# Substitutions in a nanobody designed against a YdhG-like protein

The target is a YdhG-like domain-containing protein from Arcicella, possibly a single domain of it.

Target sequence: MAKFLDIDDFIQSKDTSLRPLLLQLRKVIMLAHPTIRERISWSIPFFYCFDHLCYLNVIKKTNVVEVCFAKGFHLSNEAGLLDAKNRKLIKGISFKNLQDYKEKEEGFLETLQEAILFNETNPEIKFYNMVMKKR

Starting nanobody binder, numbered sequentially along the chain: QVQLQESGGGLVQAGGSLRLSCAASGTSISLYVAGWYRQAPGKERELVAGITRDGYAIYADSVKSRFTISRDNAKNTVYLQMNSLKPEDTAVYYCAARHVLEPGVSYWGQGTQVTVSS

This is the structural model for those sequences.
Amino acid sequence: MAKFLDIDDFIQSKDTSLRPLLLQLRKVIMLAHPTIRERISWSIPFFYCFDHLCYLNVIKKTNVVEVCFAKGFHLSNEAGLLDAKNRKLIKGISFKNLQDYKEKEEGFLETLQEAILFNETNPEIKFYNMVMKKR
Amino acid sequence: QVQLQESGGGLVQAGGSLRLSCAASGTSISLYVAGWYRQAPGKERELVAGITRDGYAIYADSVKSRFTISRDNAKNTVYLQMNSLKPEDTAVYYCAARHVLEPGVSYWGQGTQVTVSS
């Protein structure tokens, strides 16, 4: 049972101060490749390009939005923006607000394009299989 | 008017080498991530090598260690060095580029035929 019908419902459910950032992230992600699809999965906004690409996570305690890359440990992190925290599969880029987004925009967009290239060149490396192995 | 033009394809014996070039005009290739795709008859097009703006290369397992993608931003060109060629590498090869900072802006070349004979 989905708590939200779509990503618009998800965004509208969040603090009004976060909506411009969430809308900007959704827009640039959806434009990054013509085959990108979005849907709510596990009550969070997921984006797909050949396979799971990334998702939006809102950290309510700090009001921070994180773009979490499903295959983050396969990415170069040349921009230095990816943070694994205590995760073994996921790395994310955090944004406090639109100004923080603008400061990180170039590195974020480069990371996003690299993630798409990875999914395209490595179709056998499926996110679902990675998650199931951890269980 | 942006164009990507591939060159360097042809007929080569198995074990041989070819170097493909993708010359960009009407834009600076330095603004793009780029990739080399191939499509054999009856098969779907596949990305075999991609390269970020900073030169980080990513390869499909089927070509890893045999192919090298590179970029020369001063010449506005992306290359694919193909070594130890196999008949299975026979395909039309396409260059494609996606603008990093202008999401949604992308271009494709016309393709160049690579044929590897036994």

All structures and binding effects described here come from computation rather than measurement.

## Design 1: R53L

The binder's R53, in CDR2, forms salt bridges with the target's helical residues E106 and E110, plus a backbone hydrogen bond to E110. The R53L variant shows a large loss of predicted affinity, and no reliable complex is modelled. Leucine cannot pair with carboxylates, so the substitution probably removes an electrostatic anchor. The starting binder remains the parent sequence, on which substitutions are made until a design surpasses it.

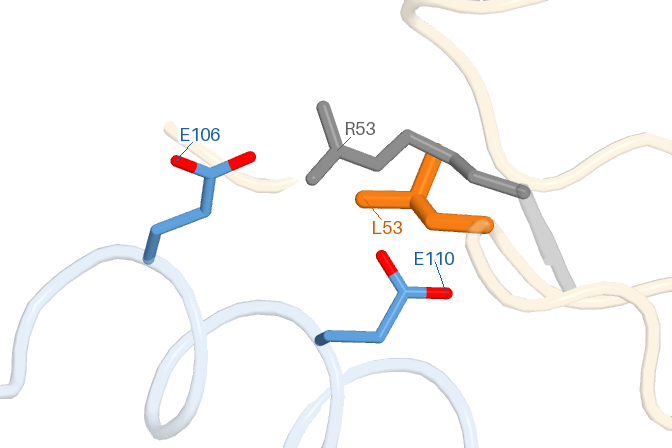
R53L overlaid on the parent's pose near target E106 and E110, with the old side chain gray, the new one orange and target residues blue. These views use one predicted model apiece and draw its polar contacts as dashes; a bond that most other predictions lack is treated as absent in the text.

## Design 2: G50V

G50, in the binder's CDR2, only grazes target L117 and T121. G50V is predicted to weaken binding greatly. The variant has no dependable docked structure, but there may simply be no room for a side chain beside the target helix.

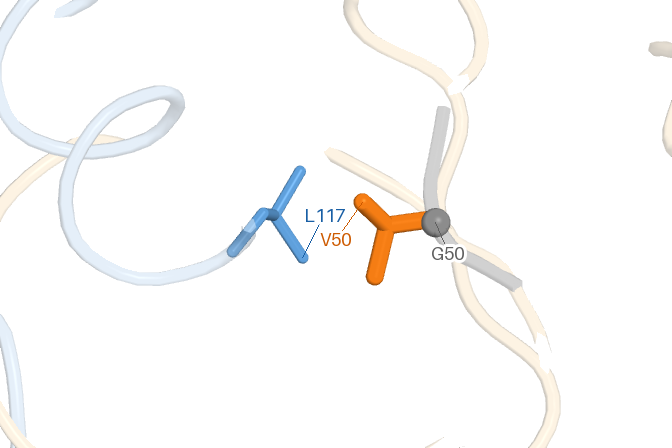
G50V overlaid on the parent's pose, with target L117.

## Design 3: I51V and Y56F

In CDR2, binder I51 brushes target L117, while Y56 rests against target S76 and E114. The double variant's predicted affinity falls sharply. Both new residues keep the old contacts, binder I58 gains L117, and binder D54 comes close to the like charge of target E110. Losing a hydroxyl in polar surroundings could be costly, but the contacts explain little and the substitutions cannot be judged separately.

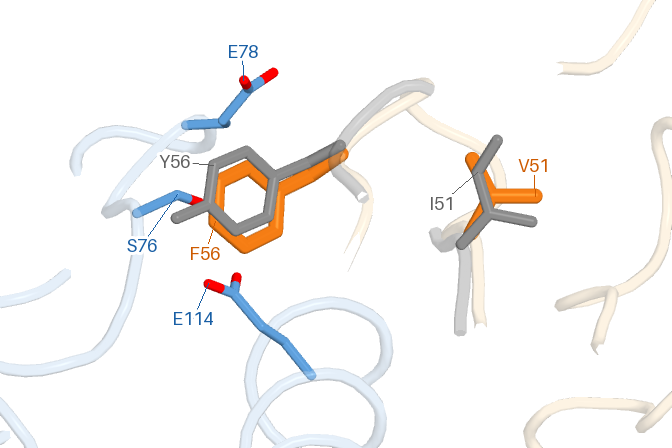
Y56F and I51V, with target S76, E78 and E114.

## Design 4: V100K

The binder's V100, in CDR3, sits against target L109 and E110. With V100K, the modelled hold on the target is much looser, and no trustworthy pose emerges. Although acidic residues are nearby, a long, charged side chain probably fits poorly where valine makes a compact hydrophobic contact.

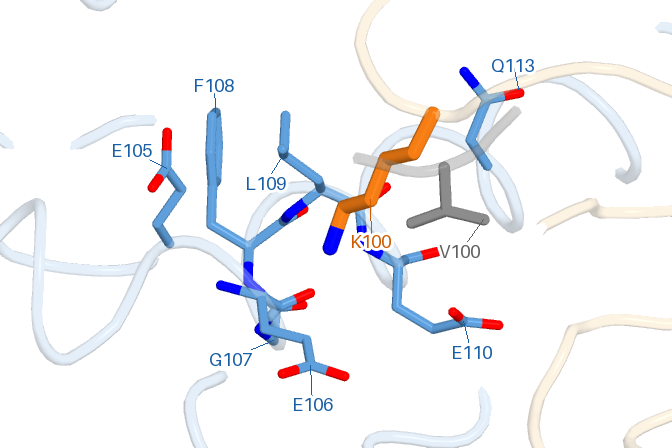
V100K overlaid on the parent's pose, with target E105 through E110 and Q113.

## Design 5: Y56H and G104L

Binder Y56 contacts target S76 and E114, and G104, in CDR3, makes a main-chain hydrogen bond with target L31. With Y56H and G104L, the binder is expected to bind better.

H56 retains tyrosine's contacts and adds a hydrogen bond to E114, whereas L104 loses the main-chain bond and only skims L31. Binder V33 gains target L117 and V100 gains Q113, while losses include the salt bridge from binder R98 to target E120. The new hydrogen bond is a plausible source of the gain, but neither substitution is tested alone. This design becomes the parent sequence.

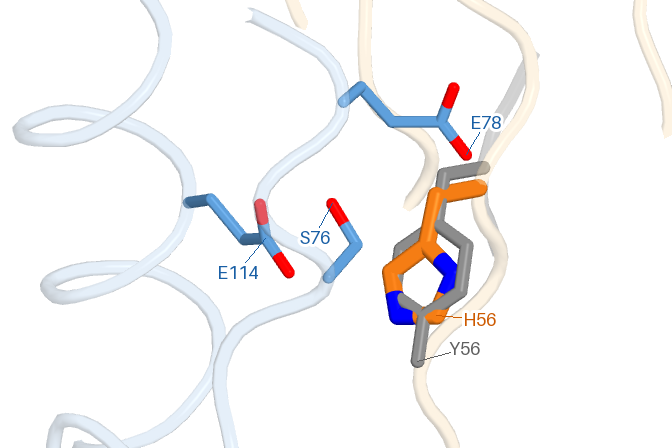
Y56H, with target S76, E78 and E114.

## Design 6: R53K

Binder R53 still pairs with target E106 and E110. The R53K variant suffers a large loss of predicted affinity. K53 forms neither salt bridge and only just reaches E110, and a new hydrogen bond from binder T52 to E110 does not compensate. Positive charge alone appears insufficient: the site probably needs arginine's reach and broad guanidinium group, which leucine also lacks.

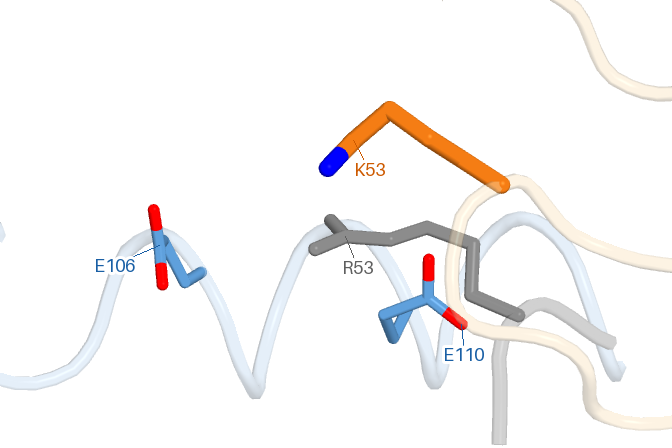
R53K, with target E106 and E110.

## Design 7: P103V

In the parent sequence, P103 of CDR3 lies against target A32. P103V weakens predicted binding severely. V103 contacts target L31 instead, and binder L104 gains target H33 and P34, while V100 loses Q113. These changes do not obviously explain so large a drop, though replacing proline may alter the loop's preferred shape.

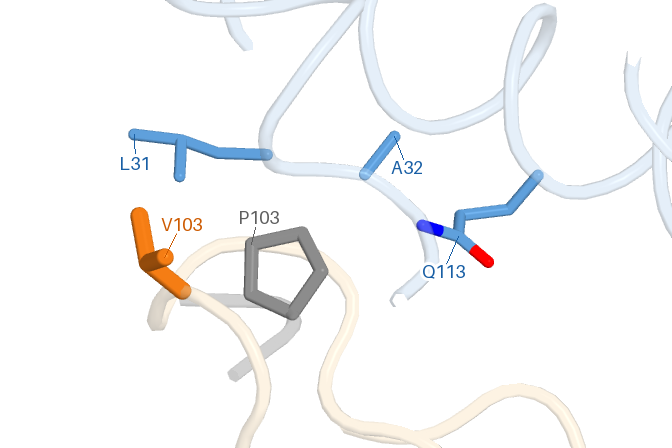
P103V, with target L31, A32 and Q113.

## Design 8: P103I

The same proline, beside target A32, is now replaced with isoleucine. The P103I variant's computed affinity decreases steeply. I103 also shifts to target L31, and binder V100 again loses Q113. Valine and isoleucine both branch at the β-carbon, and bulk so near the backbone may suit this loop poorly.

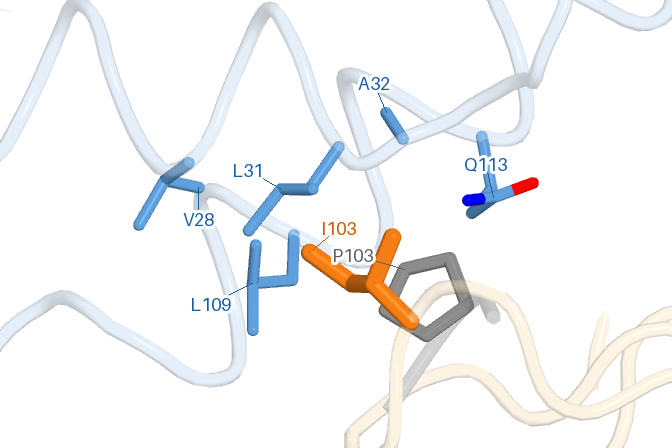
P103I, with target V28, L31, A32, L109 and Q113.

## Design 9: T52S

The binder's T52, in CDR2, leans on target E114. T52S makes the predicted hold far looser and leaves no credible bound pose. Serine keeps the hydroxyl but lacks the methyl group, which may fill space at the interface or steady the backbone next to binder R53.

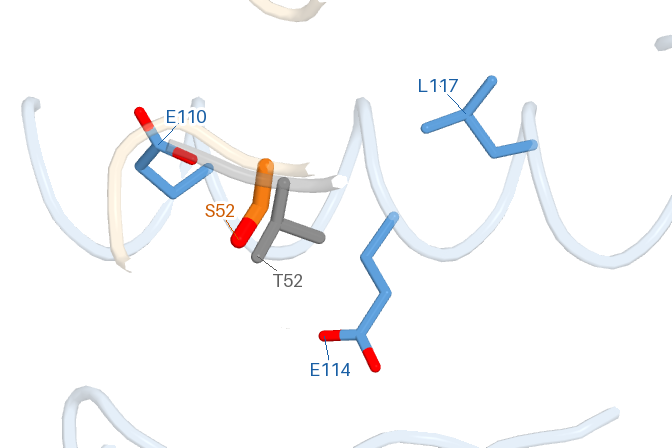
T52S, with target E110, E114 and L117.

## Design 10: V100H

Binder V100 now contacts target L109 and Q113. With V100H, the binder ends up binding much worse in the prediction. H100 makes only marginal contact with Q113. Binder T52 and D54 gain hydrogen bonds to target E110, but R53 loses its salt bridge to E106. As with lysine, a larger, polar side chain seems unsuited to this position, and here it may displace the neighbouring loops.

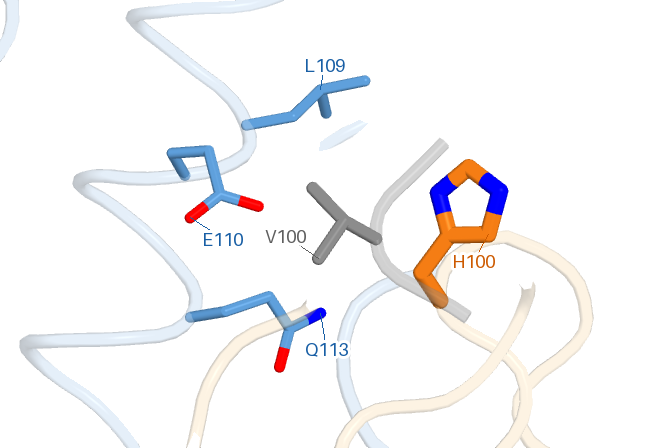
V100H, with target L109, E110 and Q113.

## Design 11: Y59F

Y59, in the binder's CDR2, lies at the margin of the interface near target T121 and N122. The Y59F variant shows a loss of predicted affinity. F59 makes the same faint contacts, so the interface offers no explanation for the hydroxyl's apparent value.

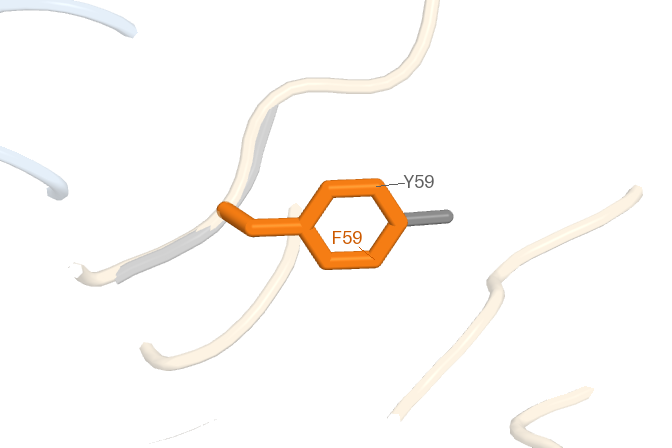
Y59F, with no target residue near enough to be drawn.

## Design 12: V33F

The binder's V33, in CDR1, nestles against target Q113 and L117. V33F is predicted to weaken binding. The ring touches target E110, Q113 and E114 but gives up L117. Among other shifts, binder R53 loses its backbone hydrogen bond to E110, and binder H56 and R98 lose contact with target E114 and H33, respectively. Phenylalanine probably crowds its neighbours while trading a hydrophobic partner for acidic ones.

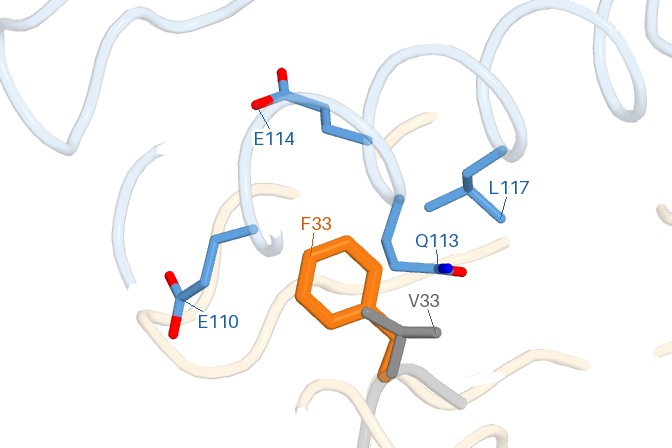
V33F, with target E110, Q113, E114 and L117.

## Design 13: P103L

Binder P103, still against target A32, is changed to leucine. The P103L variant's predicted affinity increases.

L103 contacts target V28 as well as L31. Binder L104 restores the main-chain hydrogen bond with L31 and settles against target H33 and P34, although V100 loses Q113. Leucine branches farther from the backbone than valine or isoleucine, which may let it reach V28 without straining the loop. Since isoleucine has the same composition, shape appears to be what matters. P103L joins the parent sequence.

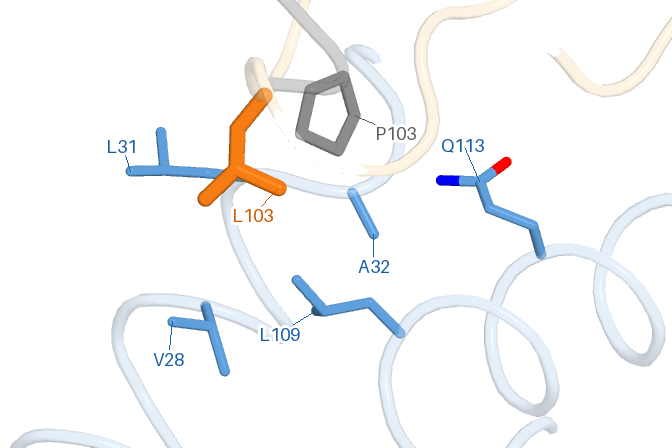
P103L, with target V28, L31, A32, L109 and Q113.

## Design 14: G50E

Binder G50 remains in slight contact with target L117 and T121. G50E leaves the computed hold much looser, with no reliable complex. Glutamate probably meets the same shortage of space as valine, and it would also bring negative charge near target E120.

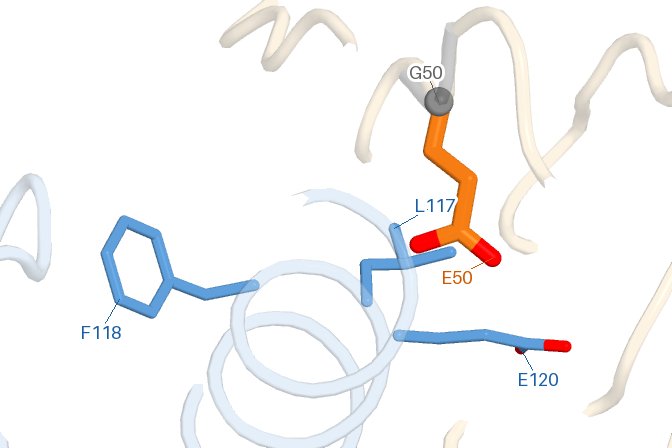
G50E overlaid on the parent's pose, with target L117, F118 and E120.

## Design 15: G50D and I58W

Binder G50 borders target L117 and T121, and I58, in CDR2, lies against target F118 and T121. With G50D and I58W, the binder is expected to bind far worse, and its placement on the target is uncertain. Given the results with valine and glutamate at position 50, aspartate could account for the loss. Tryptophan may also be too bulky, but its effect is not isolated.

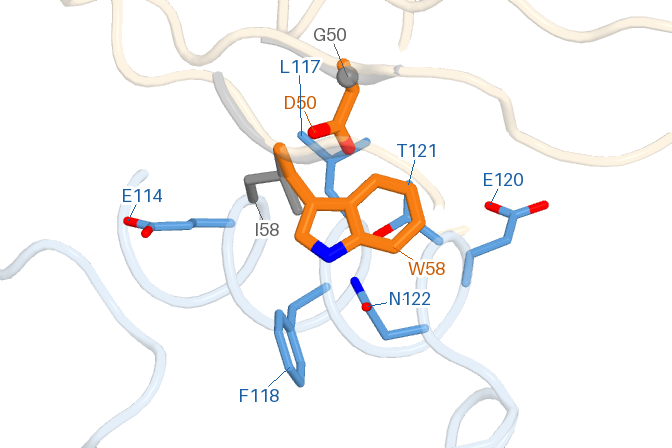
I58W and G50D overlaid on the parent's pose, with target E114, L117, F118, E120, T121 and N122.

## Design 16: R53Y and Y59H

Binder R53 bridges target E106 and E110, while Y59 lightly touches target T121 and N122. The variant carrying R53Y and Y59H shows a large loss of predicted affinity and yields no convincing pose. Tyrosine cannot form salt bridges, making R53Y a likely cause in light of the other substitutions there, though Y59H may contribute.

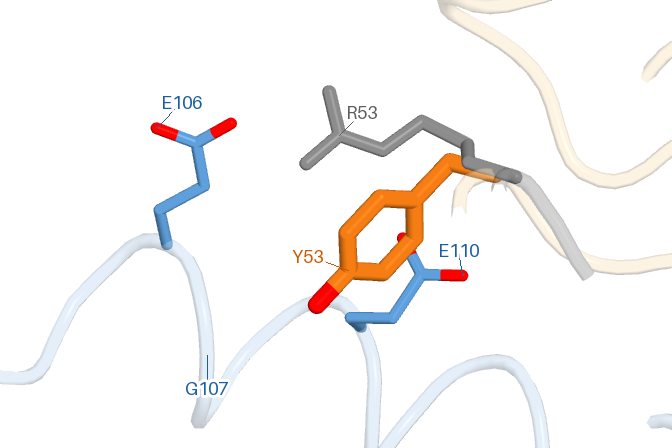
R53Y overlaid on the parent's pose, with target E106, G107 and E110.

## Design 17: L104I

Binder L104 hydrogen-bonds to target L31 through the main chain and contacts L31, H33 and P34. L104I weakens predicted binding. I104 keeps its interactions with L31 but loses H33 and P34. Leucine's more distant branch point probably helps it cover that target loop.

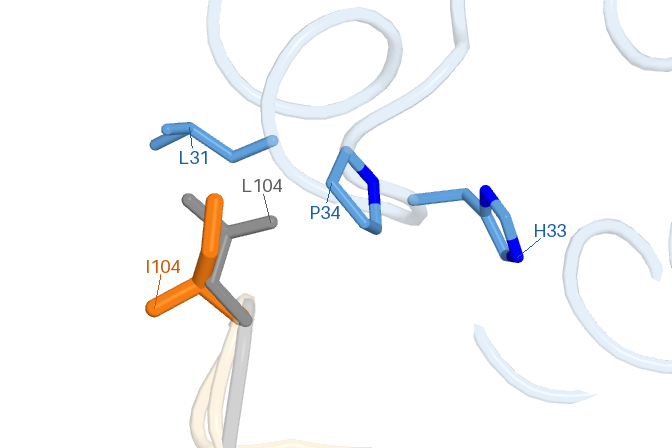
L104I, with target L31, H33 and P34.

## Design 18: D54K

The binder's D54, in CDR2, places a negative charge near target E78 and E110. The D54K variant's predicted affinity increases. K54 lies against E78, and binder Y59 gains a backbone hydrogen bond to target N122. No salt bridge to lysine is modelled, so the benefit probably comes from relieving repulsion and matching the acidic surface more generally. D54K is retained.

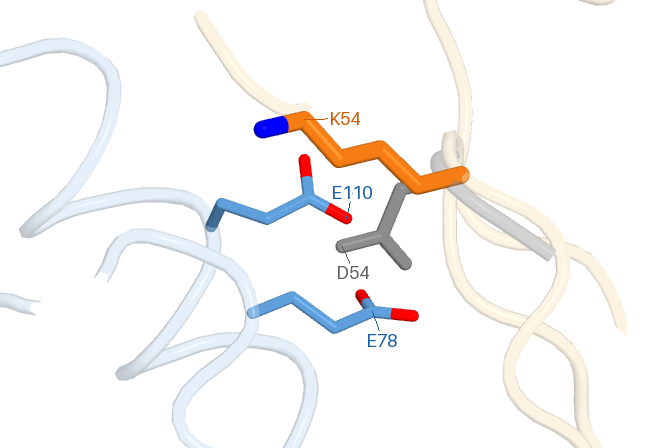
D54K, with target E78 and E110.

## The resulting binder

Design 18 is the best overall, carrying D54K, Y56H, P103L and G104L. It is predicted to bind far better than the starting nanobody, and its interface is modelled with confidence.

Final sequence: QVQLQESGGGLVQAGGSLRLSCAASGTSISLYVAGWYRQAPGKERELVAGITRKGHAIYADSVKSRFTISRDNAKNTVYLQMNSLKPEDTAVYYCAARHVLELLVSYWGQGTQVTVSS

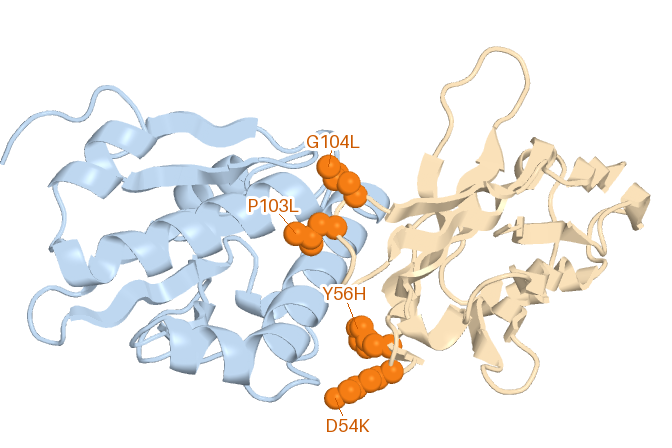
The whole final complex, with the target pale blue, the binder pale orange and the side chains that differ from the start as orange spheres.

## What the predictions favor against this target

At the acidic patch formed by target E78, E106, E110 and E114, the predictions favor arginine specifically at binder position 53, lysine over aspartate at 54, and threonine over serine at 52. Histidine fits at 56, although its own contribution is not isolated. In the final model, both T52 and H56 hydrogen-bond to target E78.

At the hydrophobic patch around target V28 and L31 and the adjoining H33 and P34, they favor leucines at binder positions 103 and 104 over β-branched alternatives. Along the target helix from L109 to T121, they favor compact residues: valine at binder positions 33 and 100, and glycine at 50. Tyrosine is preferred to phenylalanine at 59. Binder Y37 and R98 hydrogen-bond to target E120 and Q113, respectively, and I58 covers F118, but none of these is varied alone.

The changes to avoid are added bulk against that helix, polar side chains at binder position 100, negative charge facing the glutamates, and any loss of the R53 salt bridges. Even conservative substitutions can carry a large predicted cost on this surface.